# Nanobody recognition of a tryptophan-bearing loop in THO6

A tryptophan set between a proline and a glycine marks one surface loop of THO complex subunit 6 (THO6) from Arabidopsis thaliana. The stretch around it is rich in prolines and small residues, with acidic side chains nearby. THO6 was the target for a 119-residue nanobody, which was altered in successive variants, each built on the best design so far. All structures and effects on binding described here were computed rather than measured.

Target sequence: MYGDATNWNEDEYRESILKEREIETRTVFRTAWAPPARISNPDAFVVASSDGTLAFHSLNSLVSQSASFGYSKGQDVMVAEPERVVRAHEGPAYDVKFYGEDEDALLLSCGDDGRVRGWKWREFAESDVSLHLKENHLKPLLELINPQHKGPWGALSPMPEINAMSVDPQSGSVFTAAGDSCAYCWDVESGKIKMTFKGHSDYLHTVVSRSSASQILTGSEDGTARIWDCKTGKCVKVIGSQDKKSRLRVSSMALDGSESWLVCGQGKNLALWNLPASECVQTIPIPAHVQDVMFDEKQILTVGAEPLLRRFDLNGALLSQIHCAPCSVFSISLHPAGVVAVGGYGGIVDVISQFGSHLCTFRSSSL

Starting nanobody sequence: DVQLVESGGGLVQAGGSLRLSCAASGFTFSSYAMYWGRQAPGKGREWVSGISYSGSSTAYASSVKGRFTISRDNAKNTLYLQMNNLKPEDTALYYCARWLSGTHPFDYWGQGTQVTVSS

Backbone model:
């Protein structure tokens, strides 16, 4: 729009520049694969973003959109149209999880507004042209609301954010990691807190359920991970250092399928713990800050403040390293078929086959 | 280690406006909820406003709701309080405070900045 300066509409130009910056500054905080009807053919997944939206995408649709996408106009990443998008939270949406299996599952999200919201996955995933009428809005079936706390001078805290969730399939309990330094166990049917886990001295980044032992594990800004008994709410183990000068947040944690191995992302390190032995058996240095970890069988996947997805064995040997489109990656999601979705800075999601090839790369469109 | 420094106070006529700033250092500002409190001459401390770490959630005391706006700029490590339609009753020492966690209330606050509203 630079032909004739005397007729140039500066307000329209400024609005287009502000919109481009808004798209480029978004972050995907979490992706999640939907419960599979067919394990060998991953398709549906959900993207939670810093603008507070949840977006449902179909891998088949994304591949089709990618095949027809024109790169000639200077765009480096396709902006994909989701099958459905909702505003789930005021402020960022930090995590998504599925509660239950198949068509009866609930899609749960949590965010900066201190709420967990849930939808029936079938209704959320239903794409019906008749539902695009303005008066036909998808309302959440479920809402869990963090407690506010009283302080001195009559102060009442803002609603503490919810940074992470974990679902225990055995008990059907939902656990949240909150910005008030507590974790909570929720009764999904009543919406009430069943248990409060107090002990951390700073906000929580992550929570993982350990069904086999009726435990949860929490990771905190205070530099520790803690193991909690779900029946009593008592902290049974503190892992890590509270050394004031070398205190590094525990940003992410994962258990392997046996729930005997724990990996913690802490600063620029992965710490591998054998829980029955109560020993840290390996520390793996990472060039960038770790932002997510998970297990694939006995292998460790990790992402962080760099454009790489790394894979290690339990001995700390690097098995593979795949370049990712987001320059900083916040989420790893592994489908049982071996397909991986990663998401991060710029609103970018990268979908990687079980063989390491890129199936698609896109920016999720928002409301 | 933690430091909170308020500025922007002064003398203003009733109906006027002021904008207070609180510069934070010594901690990861973007990870904590922040508050403004005040203490009028001869009175106890009262809270004024609070804001979540991202700025998405705010709260106000009933005496200032609709007149005061709390905000933050996490890139500049700065907390703000926009005070409009000031009244003589708003005369006080204003200070910012950090809320450590939901069960651990204010652990640090600044020295304060004086706001004086003349009739």
């Amino acid at each position: 729009m630079y032909g004739d300066a005397t007729n140039w509409n500066e307000d329209e130009y400024r609005e287009s520049i502000l919109k481009e910056r808004e798209i480029e500054t978004r972050t995907v905080f979490r992706t999640a694969w939907a419960p599979p009807a067919r394990i060998s053919n991953p398709d549906a997944f959900v993207v939670a973003s810093s603008d507070g939206t949840l977006a449902f995408h179909s891998l088949n649709s994304l591949v089709s959109q990618s095949a027809s996408f024109g790169y000639s106009k200077g765009q480096d990443v396709m902006v994909a149209e989701p099958e459905r998008v909702v505003r789930a939270h005021e402020g960022p949406a930090y995590d998504v999880k599925f509660y239950g299996e198949d068509e009866d599952a609930l899609l749960l999200s949590c965010g900066d507004d201190g709420r967990v919201r849930g939808w029936k996955w079938r209704e959320f995933a239903e794409s019906d042209v008749s539902l695009h009428l303005k008066e036909n809005h998808l309302k959440p079936l479920l809402e869990l609301i963090n407690p506010q706390h009283k302080g001195p001078w009559g102060a009442l805290s803002p609603m503490p954010e919810i940074n992470a969730m974990s679902v225990d399939p055995q008990s059907g309990s939902v656990f949240t990691a909150a910005g008030d330094s507590c974790a909570y166990c929720w009764d999904v049917e009543s919406g009430k807190i069943k248990m409060t886990f107090k002990g951390h001295s700073d906000y929580l980044h992550t929570v993982v359920s350990r069904s086999s032992a009726s435990q949860i594990l929490t990771g905190s800004e205070d530099g520790t991970a803690r193991i909690w008994d779900c029946k009593t709410g008592k902290c049974v183990k503190v892992i890590g250092s509270q050394d004031k000068k070398s205190r590094l947040r525990v940003s992410s944690m994962a258990l392997d399928g046996s729930e005997s191995w724990l990996v913690c992302g802490q600063g620029k390190n992965l710490a591998l713990w054998n829980l029955p032995a109560s020993e840290c058996v390996q520390t793996i240095p990472i060039p960038a800050h770790v932002q997510d970890v998970m297990f694939d069988e006995k292998q460790i996947l990790t992402v962080g403040a760099e454009p790489l997805l790394r894979r290690f064995d339990l001995n700390g040997a690097l098995l593979s390293q795949i370049h990712c489109a987001p320059c900083s990656v916040f989420s790893i999601s592994l489908h049982p078929a071996g397909v991986v979705a990663v998401g991060g800075y710029g609103g970018i999601v990268d979908v990687i086959s079980q063989f390491g090839s890129h199936l698609c790369t896109f920016r999720s469109s928002s409301l | 280690d933690v430091q909170l420094v308020e500025s922007g106070g002064g003398l203003v006529q009733a109906g006027g406006s002021l904008r207070l700033s609180c510069a934070a250092s010594g901690f990861t500002f973007s990870s904590y909820a922040m508050y403004w409190g005040r203490q009028a001459p001869g009175k106890g401390r009262e809270w004024v406003s609070g804001i979540s770490y991202s700025g998405s959630s705010t709260a106000y005391a009933s005496s200032v709701k609709g007149r005061f706006t709390i905000s933050r700029d996490n890139a500049k490590n700065t907390l703000y309080l926009q005070m409009n339609n000031l009244k003589p009753e708003d005369t006080a020492l204003y200070y910012c405070a950090r809320w450590l966690s939901g069960t651990h209330p204010f652990d640090y606050w600044g020295q304060g900045t004086q706001v004086t509203v003349s009739s």

Residues are numbered sequentially along each chain, not by an antibody convention. The starting nanobody could not be placed on the target with confidence.

## 1. I51V and Y53L

The nanobody changes I51V and Y53L, both in CDR2, were predicted to be neutral. One shortened a branched side chain, and the other replaced an aromatic ring with an aliphatic group. The variant had no more definite a position on THO6 than its parent, and the starting design was retained.

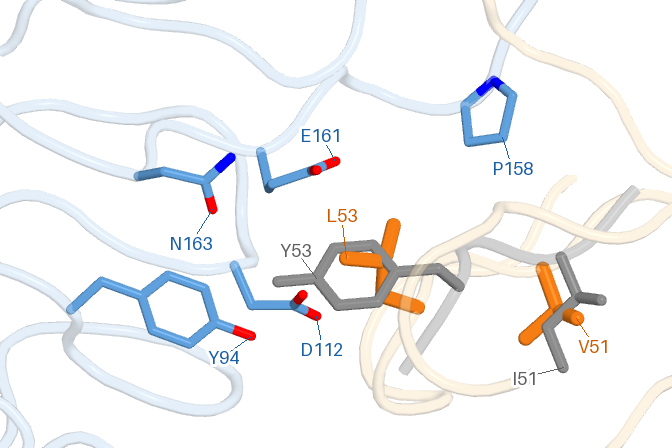
Nanobody changes Y53L and I51V with target Y94, D112, P158 and E161, showing old side chains in gray, new ones in orange and target residues in blue. Only one of the repeated predictions is pictured each time, with dashes for its possible hydrogen bonds; the description keeps to bonds found in a majority of the models.

## 2. S31R, A33G and H104Y

Combining S31R and A33G in CDR1 with H104Y in CDR3 left predicted binding as poor as before. CDR1 gained a positive charge and a more flexible backbone, while CDR3 gained a larger ring. No reliable binding geometry emerged, and these changes were set aside.

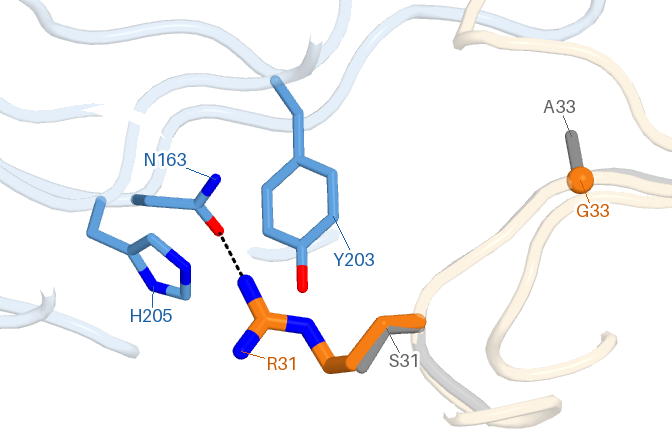
S31R and A33G with target N163, Y203 and H205, the earlier nanobody superimposed on the new pose.

## 3. A33W and H104Y

A33W in CDR1, together with H104Y in CDR3, was predicted to strengthen binding. An indole offers far more packing surface than a methyl group, but the placement remained too uncertain for contacts to explain the gain. H104Y had brought no improvement in variant 2, which hinted at the tryptophan without isolating it. Both changes were carried forward in the new best design so far.

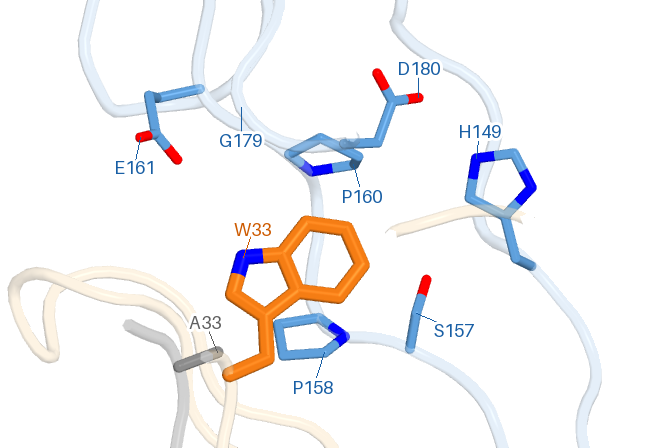
A33W with target S157, P158, P160, G179 and D180.

## 4. W33A and A59Y

Restoring the alanine through W33A while adding A59Y gave a slight predicted loss. The pair took an aromatic ring from CDR1 and put one at the far end of CDR2. Neither complex was defined well enough to show what those rings touched, and variant 3 remained the best design so far.

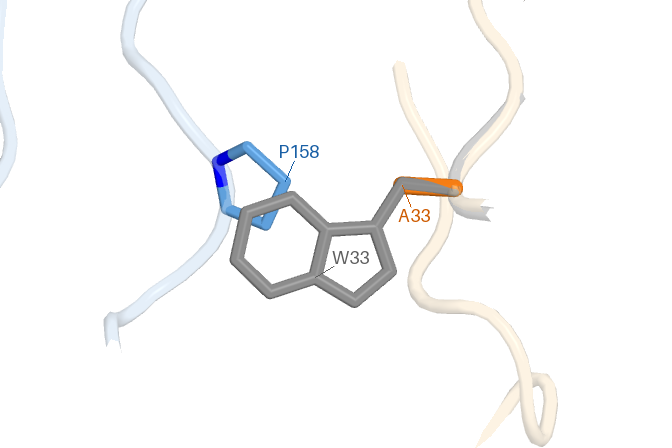
W33A with target P158, the earlier nanobody overlaid on the new pose.

## 5. S31R, W33A and T103E

The set S31R, W33A and T103E was expected to make little difference. It removed the indole and added opposite charges to CDR1 and CDR3. With the nanobody's position still unresolved, either the tryptophan mattered little at this stage or the other changes offset its loss. The variant was not kept.

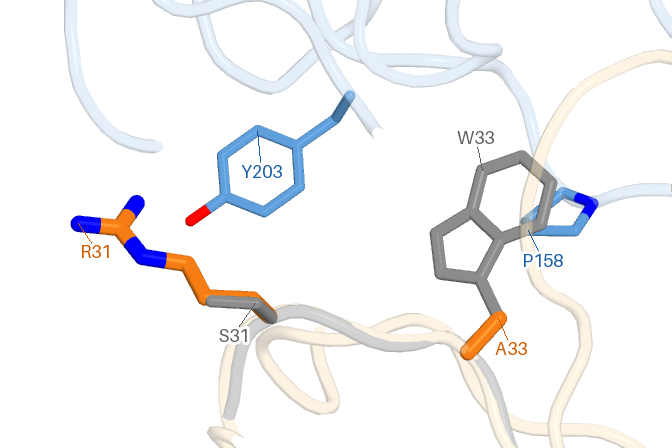
W33A and S31R with target P158 and Y203, the earlier nanobody aligned to the new pose.

## 6. Y53R

The single CDR2 change Y53R was predicted to strengthen binding greatly. The tyrosine-bearing parent had lacked a dependable orientation, whereas this variant adopted a defined one. Nanobody R53 formed a salt bridge with target E161, hydrogen-bonded to the backbone of target G179 and lay against target Y203. Arginine probably suited this spot because its flat, charged guanidinium group can pair with a carboxylate, donate to a carbonyl and rest on a ring at the same time.

In this complex, nanobody W33 covered target S157, P158, P160, G179 and D180, and nanobody S54 and S56 hydrogen-bonded to target D112. Y53R joined A33W and H104Y in the best design so far.

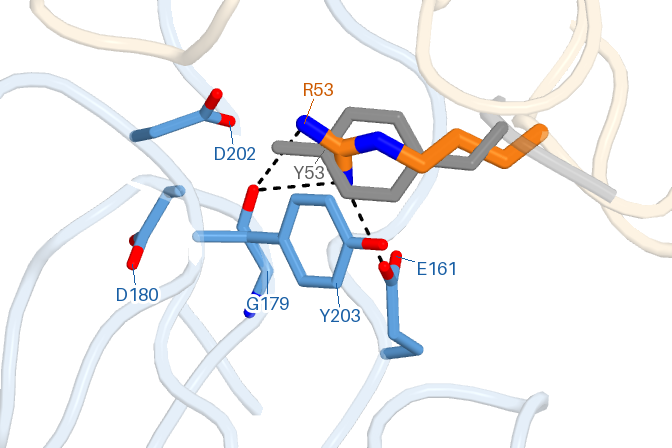
Y53R with target E161, G179, D180, D202 and Y203.

## 7. W33A, R53Y and S56R

W33A, R53Y and S56R together produced a large predicted loss. They removed the indole from the target's proline patch, the charge that paired with target E161 and the hydroxyl that bonded to target D112. An arginine at nanobody position 56 might in principle have paired with that aspartate, but no credible arrangement of the complex remained. All three changes were dropped.

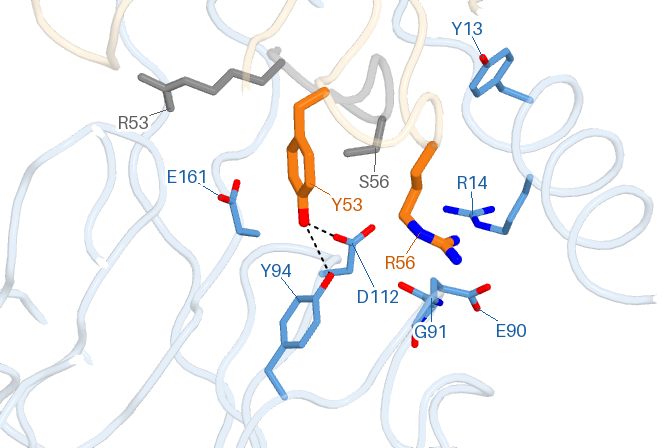
S56R and R53Y with target E90, Y94, D112 and E161.

## 8. W33A, R53Y and R98K

With R98K in CDR3 as their companion, W33A and R53Y were predicted to be strongly deleterious. Nanobody R98 had made no lasting contact with THO6, and lysine preserved its charge. The loss of a defined orientation therefore more plausibly came from positions 33 and 53, although an effect on the shape of CDR3 could not be excluded. Variant 6 stayed in place.

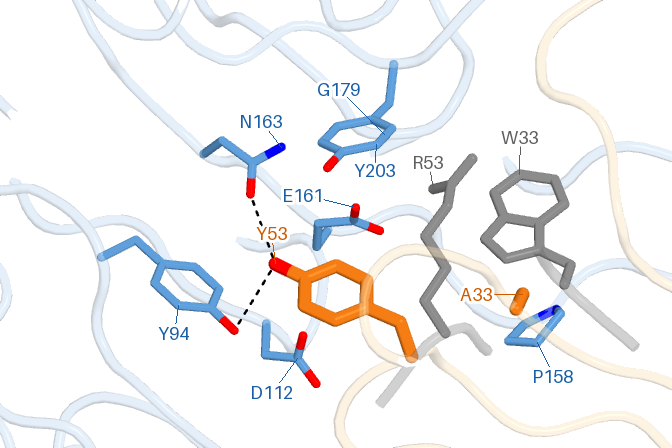
R53Y and W33A with target P158, E161, G179 and Y203.

## 9. R53Y, T103R and P105E

R53Y, combined with T103R and P105E in CDR3, was predicted to weaken binding. Nanobody Y53 kept the hydrogen bond to the target's G179 backbone and the contact with Y203, but it could only lean against E161, with no salt bridge. Nanobody T103 had grazed target D180 and K198, and its arginine replacement found no steady partner. Nanobody P105 had rested on target P152, which the glutamate hardly reached.

Elsewhere, nanobody W47 lost its backbone hydrogen bond with target W153, and nanobody W99 left target S157. New contacts from nanobody Y35, S56 and S57 to target L156, D112 and M159, respectively, apparently did not compensate. The missing charge pair and the looser packing could both have contributed, and the variant was discarded.

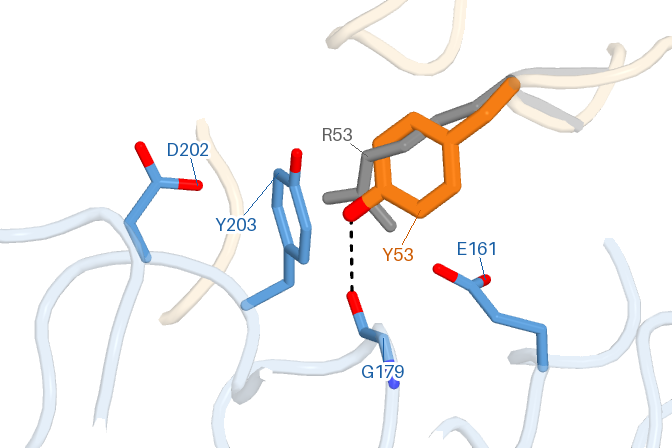
R53Y with target E161, G179, D202 and Y203.

## 10. S30R, W33A and R53Y

The changes S30R, W33A and R53Y were expected to hurt binding severely. Nanobody S30, in CDR1, had no persistent target contact, and an arginine there did not make up for the loss of the W33 packing and the R53 salt bridge. The nanobody's placement again became uncertain, leaving variant 6 as the best design so far.

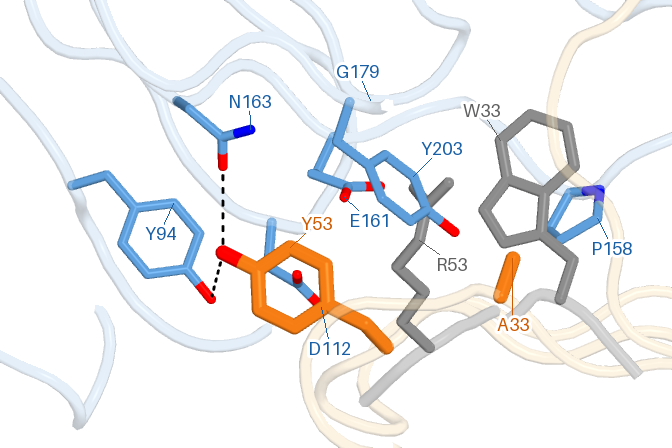
R53Y and W33A with target Y94, D112, P158, E161 and Y203.

## 11. S54K

S54K, made alone in CDR2, brought a slight predicted gain. The serine had hydrogen-bonded to target D112, and the lysine packed against that residue instead. Nanobody S56 also gained packing on target D112, as did nanobody S57 on target M159. A positive charge beside an aspartate may have been favorable, but no salt bridge was seen, and the closer fit of the neighboring serines was an equally reasonable explanation. The change was carried forward.

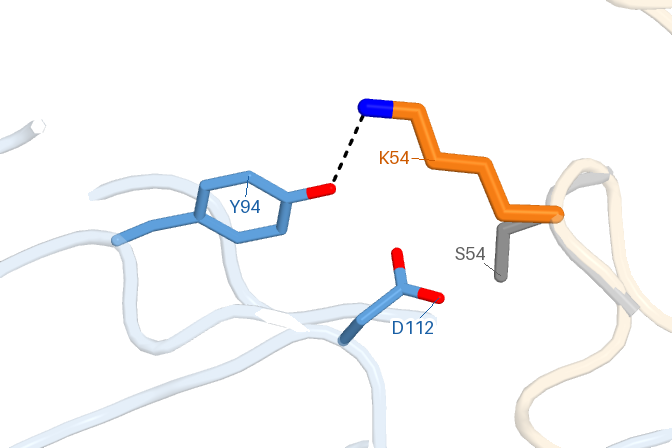
S54K with target Y94 and D112, the earlier nanobody superimposed on the new pose.

## 12. W33A, R53Y and K54R

Applying W33A, R53Y and K54R was predicted to weaken binding sharply. The contacts of nanobody W33 with the proline patch, R53 with target E161 and K54 with target D112 gave way to a poorly defined complex. Although CDR2 still held an arginine, one position along, it did not rescue the other two changes. Variant 11 remained the best design so far.

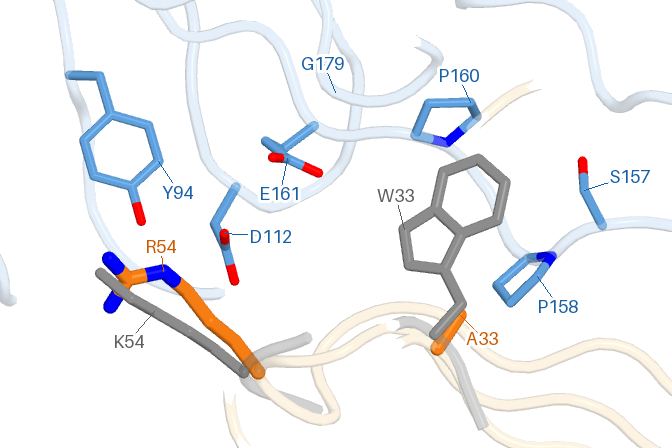
K54R and W33A with target D112, S157, P158, P160 and E161.

## 13. W33A and K54S

For W33A with K54S, the result was a large predicted loss. Nanobody A33 kept none of the indole's contacts with target S157, P158, P160 and D180. Nanobody S54 regained its hydrogen bond to target D112 and touched target P92. As the nanobody shifted, its R53 lost contact with target G179 and Y203, and its S52 left target P158. Nanobody S31 and Y32 instead hydrogen-bonded to target Y203 and D202, respectively.

This variant differed from variant 6 only at position 33, and variant 6 had been only slightly behind the best design so far. Most of the loss could thus be assigned to W33A, suggesting that the indole both supplied packing and helped hold R53 in position. Neither change was kept.

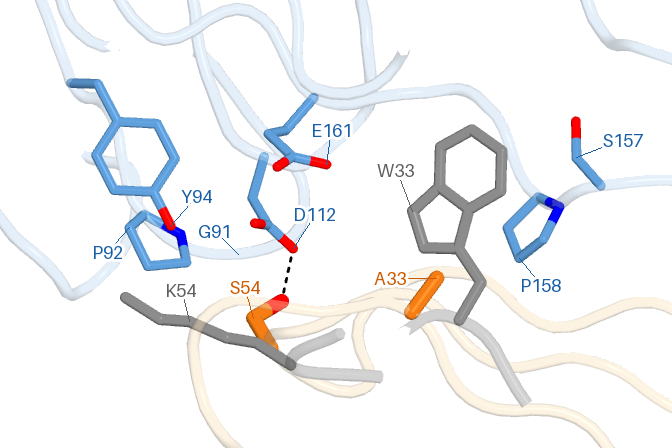
W33A and K54S with target P92, D112, S157 and P158.

## 14. W33M and Y35G

The CDR1 pair W33M and Y35G was predicted to be deleterious. Of the target patch covered by the tryptophan, methionine reached only P158. Nanobody Y35 had brushed target L156, S157 and P158, whereas glycine made no stable contact. The nanobody moved, bringing its R53 against target G179 and its W99 against target A155 and L156, while its F106 came away from target P152.

A thin, flexible chain was probably a poor substitute for a broad ring, though the glycine may also have deprived neighboring side chains of support. The variant was not adopted.

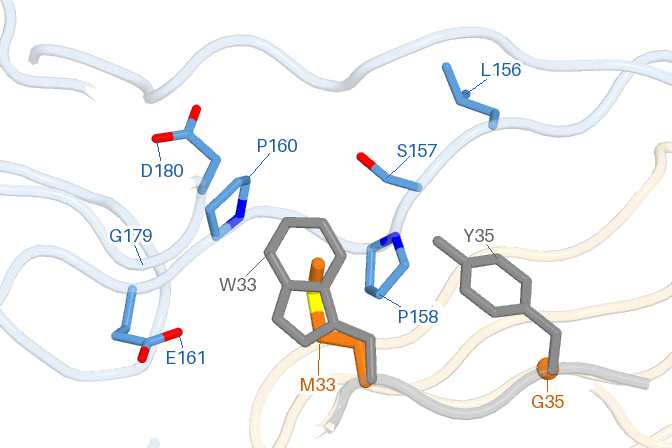
W33M and Y35G with target L156, S157, P158, P160 and D180.

## The final design and the preferences of the site

Variant 11 was the best overall, carrying A33W, Y53R, S54K and H104Y. It was predicted to bind far better than the starting nanobody, with moderate confidence in the modelled interface.

Final nanobody sequence: DVQLVESGGGLVQAGGSLRLSCAASGFTFSSYWMYWGRQAPGKGREWVSGISRKGSSTAYASSVKGRFTISRDNAKNTLYLQMNNLKPEDTALYYCARWLSGTYPFDYWGQGTQVTVSS

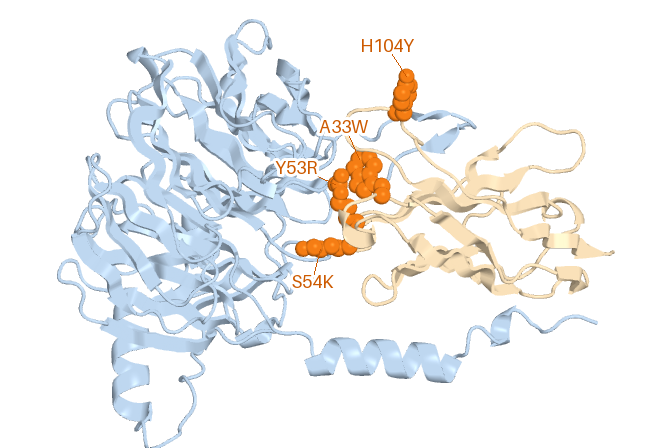
The whole final complex, with THO6 in pale blue, the nanobody in pale orange and the side chains that differ from the start as orange spheres.

Unchanged nanobody residues held the target's tryptophan loop. Framework R45 and W47, with F106 of CDR3, packed around target W153, and nanobody W47 also paired with its backbone and extended along target G154 to L156. In CDR3, P105 and F106 met target P152, W99 met target G151 and S157, and the G102 backbone hydrogen-bonded to target S181. None of these residues was varied alone, so their importance was inferred from the model. Nanobody Y104 was not among the interface contacts, and its own contribution remained unknown.

The predictions favored keeping this largely aromatic cradle and adding two features together: a broad aromatic side chain at nanobody position 33, lying over target P158 and P160, and an arginine at position 53, reaching target E161, G179 and Y203. They mildly favored lysine at position 54 beside target D112, with small polar residues at 52, 56 and 57 fitting against target P158, D112 and M159. They disfavored shrinking position 33 once R53 was present, as well as the combinations that returned position 53 to tyrosine, replaced P105 with glutamate or reduced Y35 to glycine. Arginines added elsewhere did not make up for such losses, so predicted binding appeared to depend on where a positive charge sat and on the packing beside it.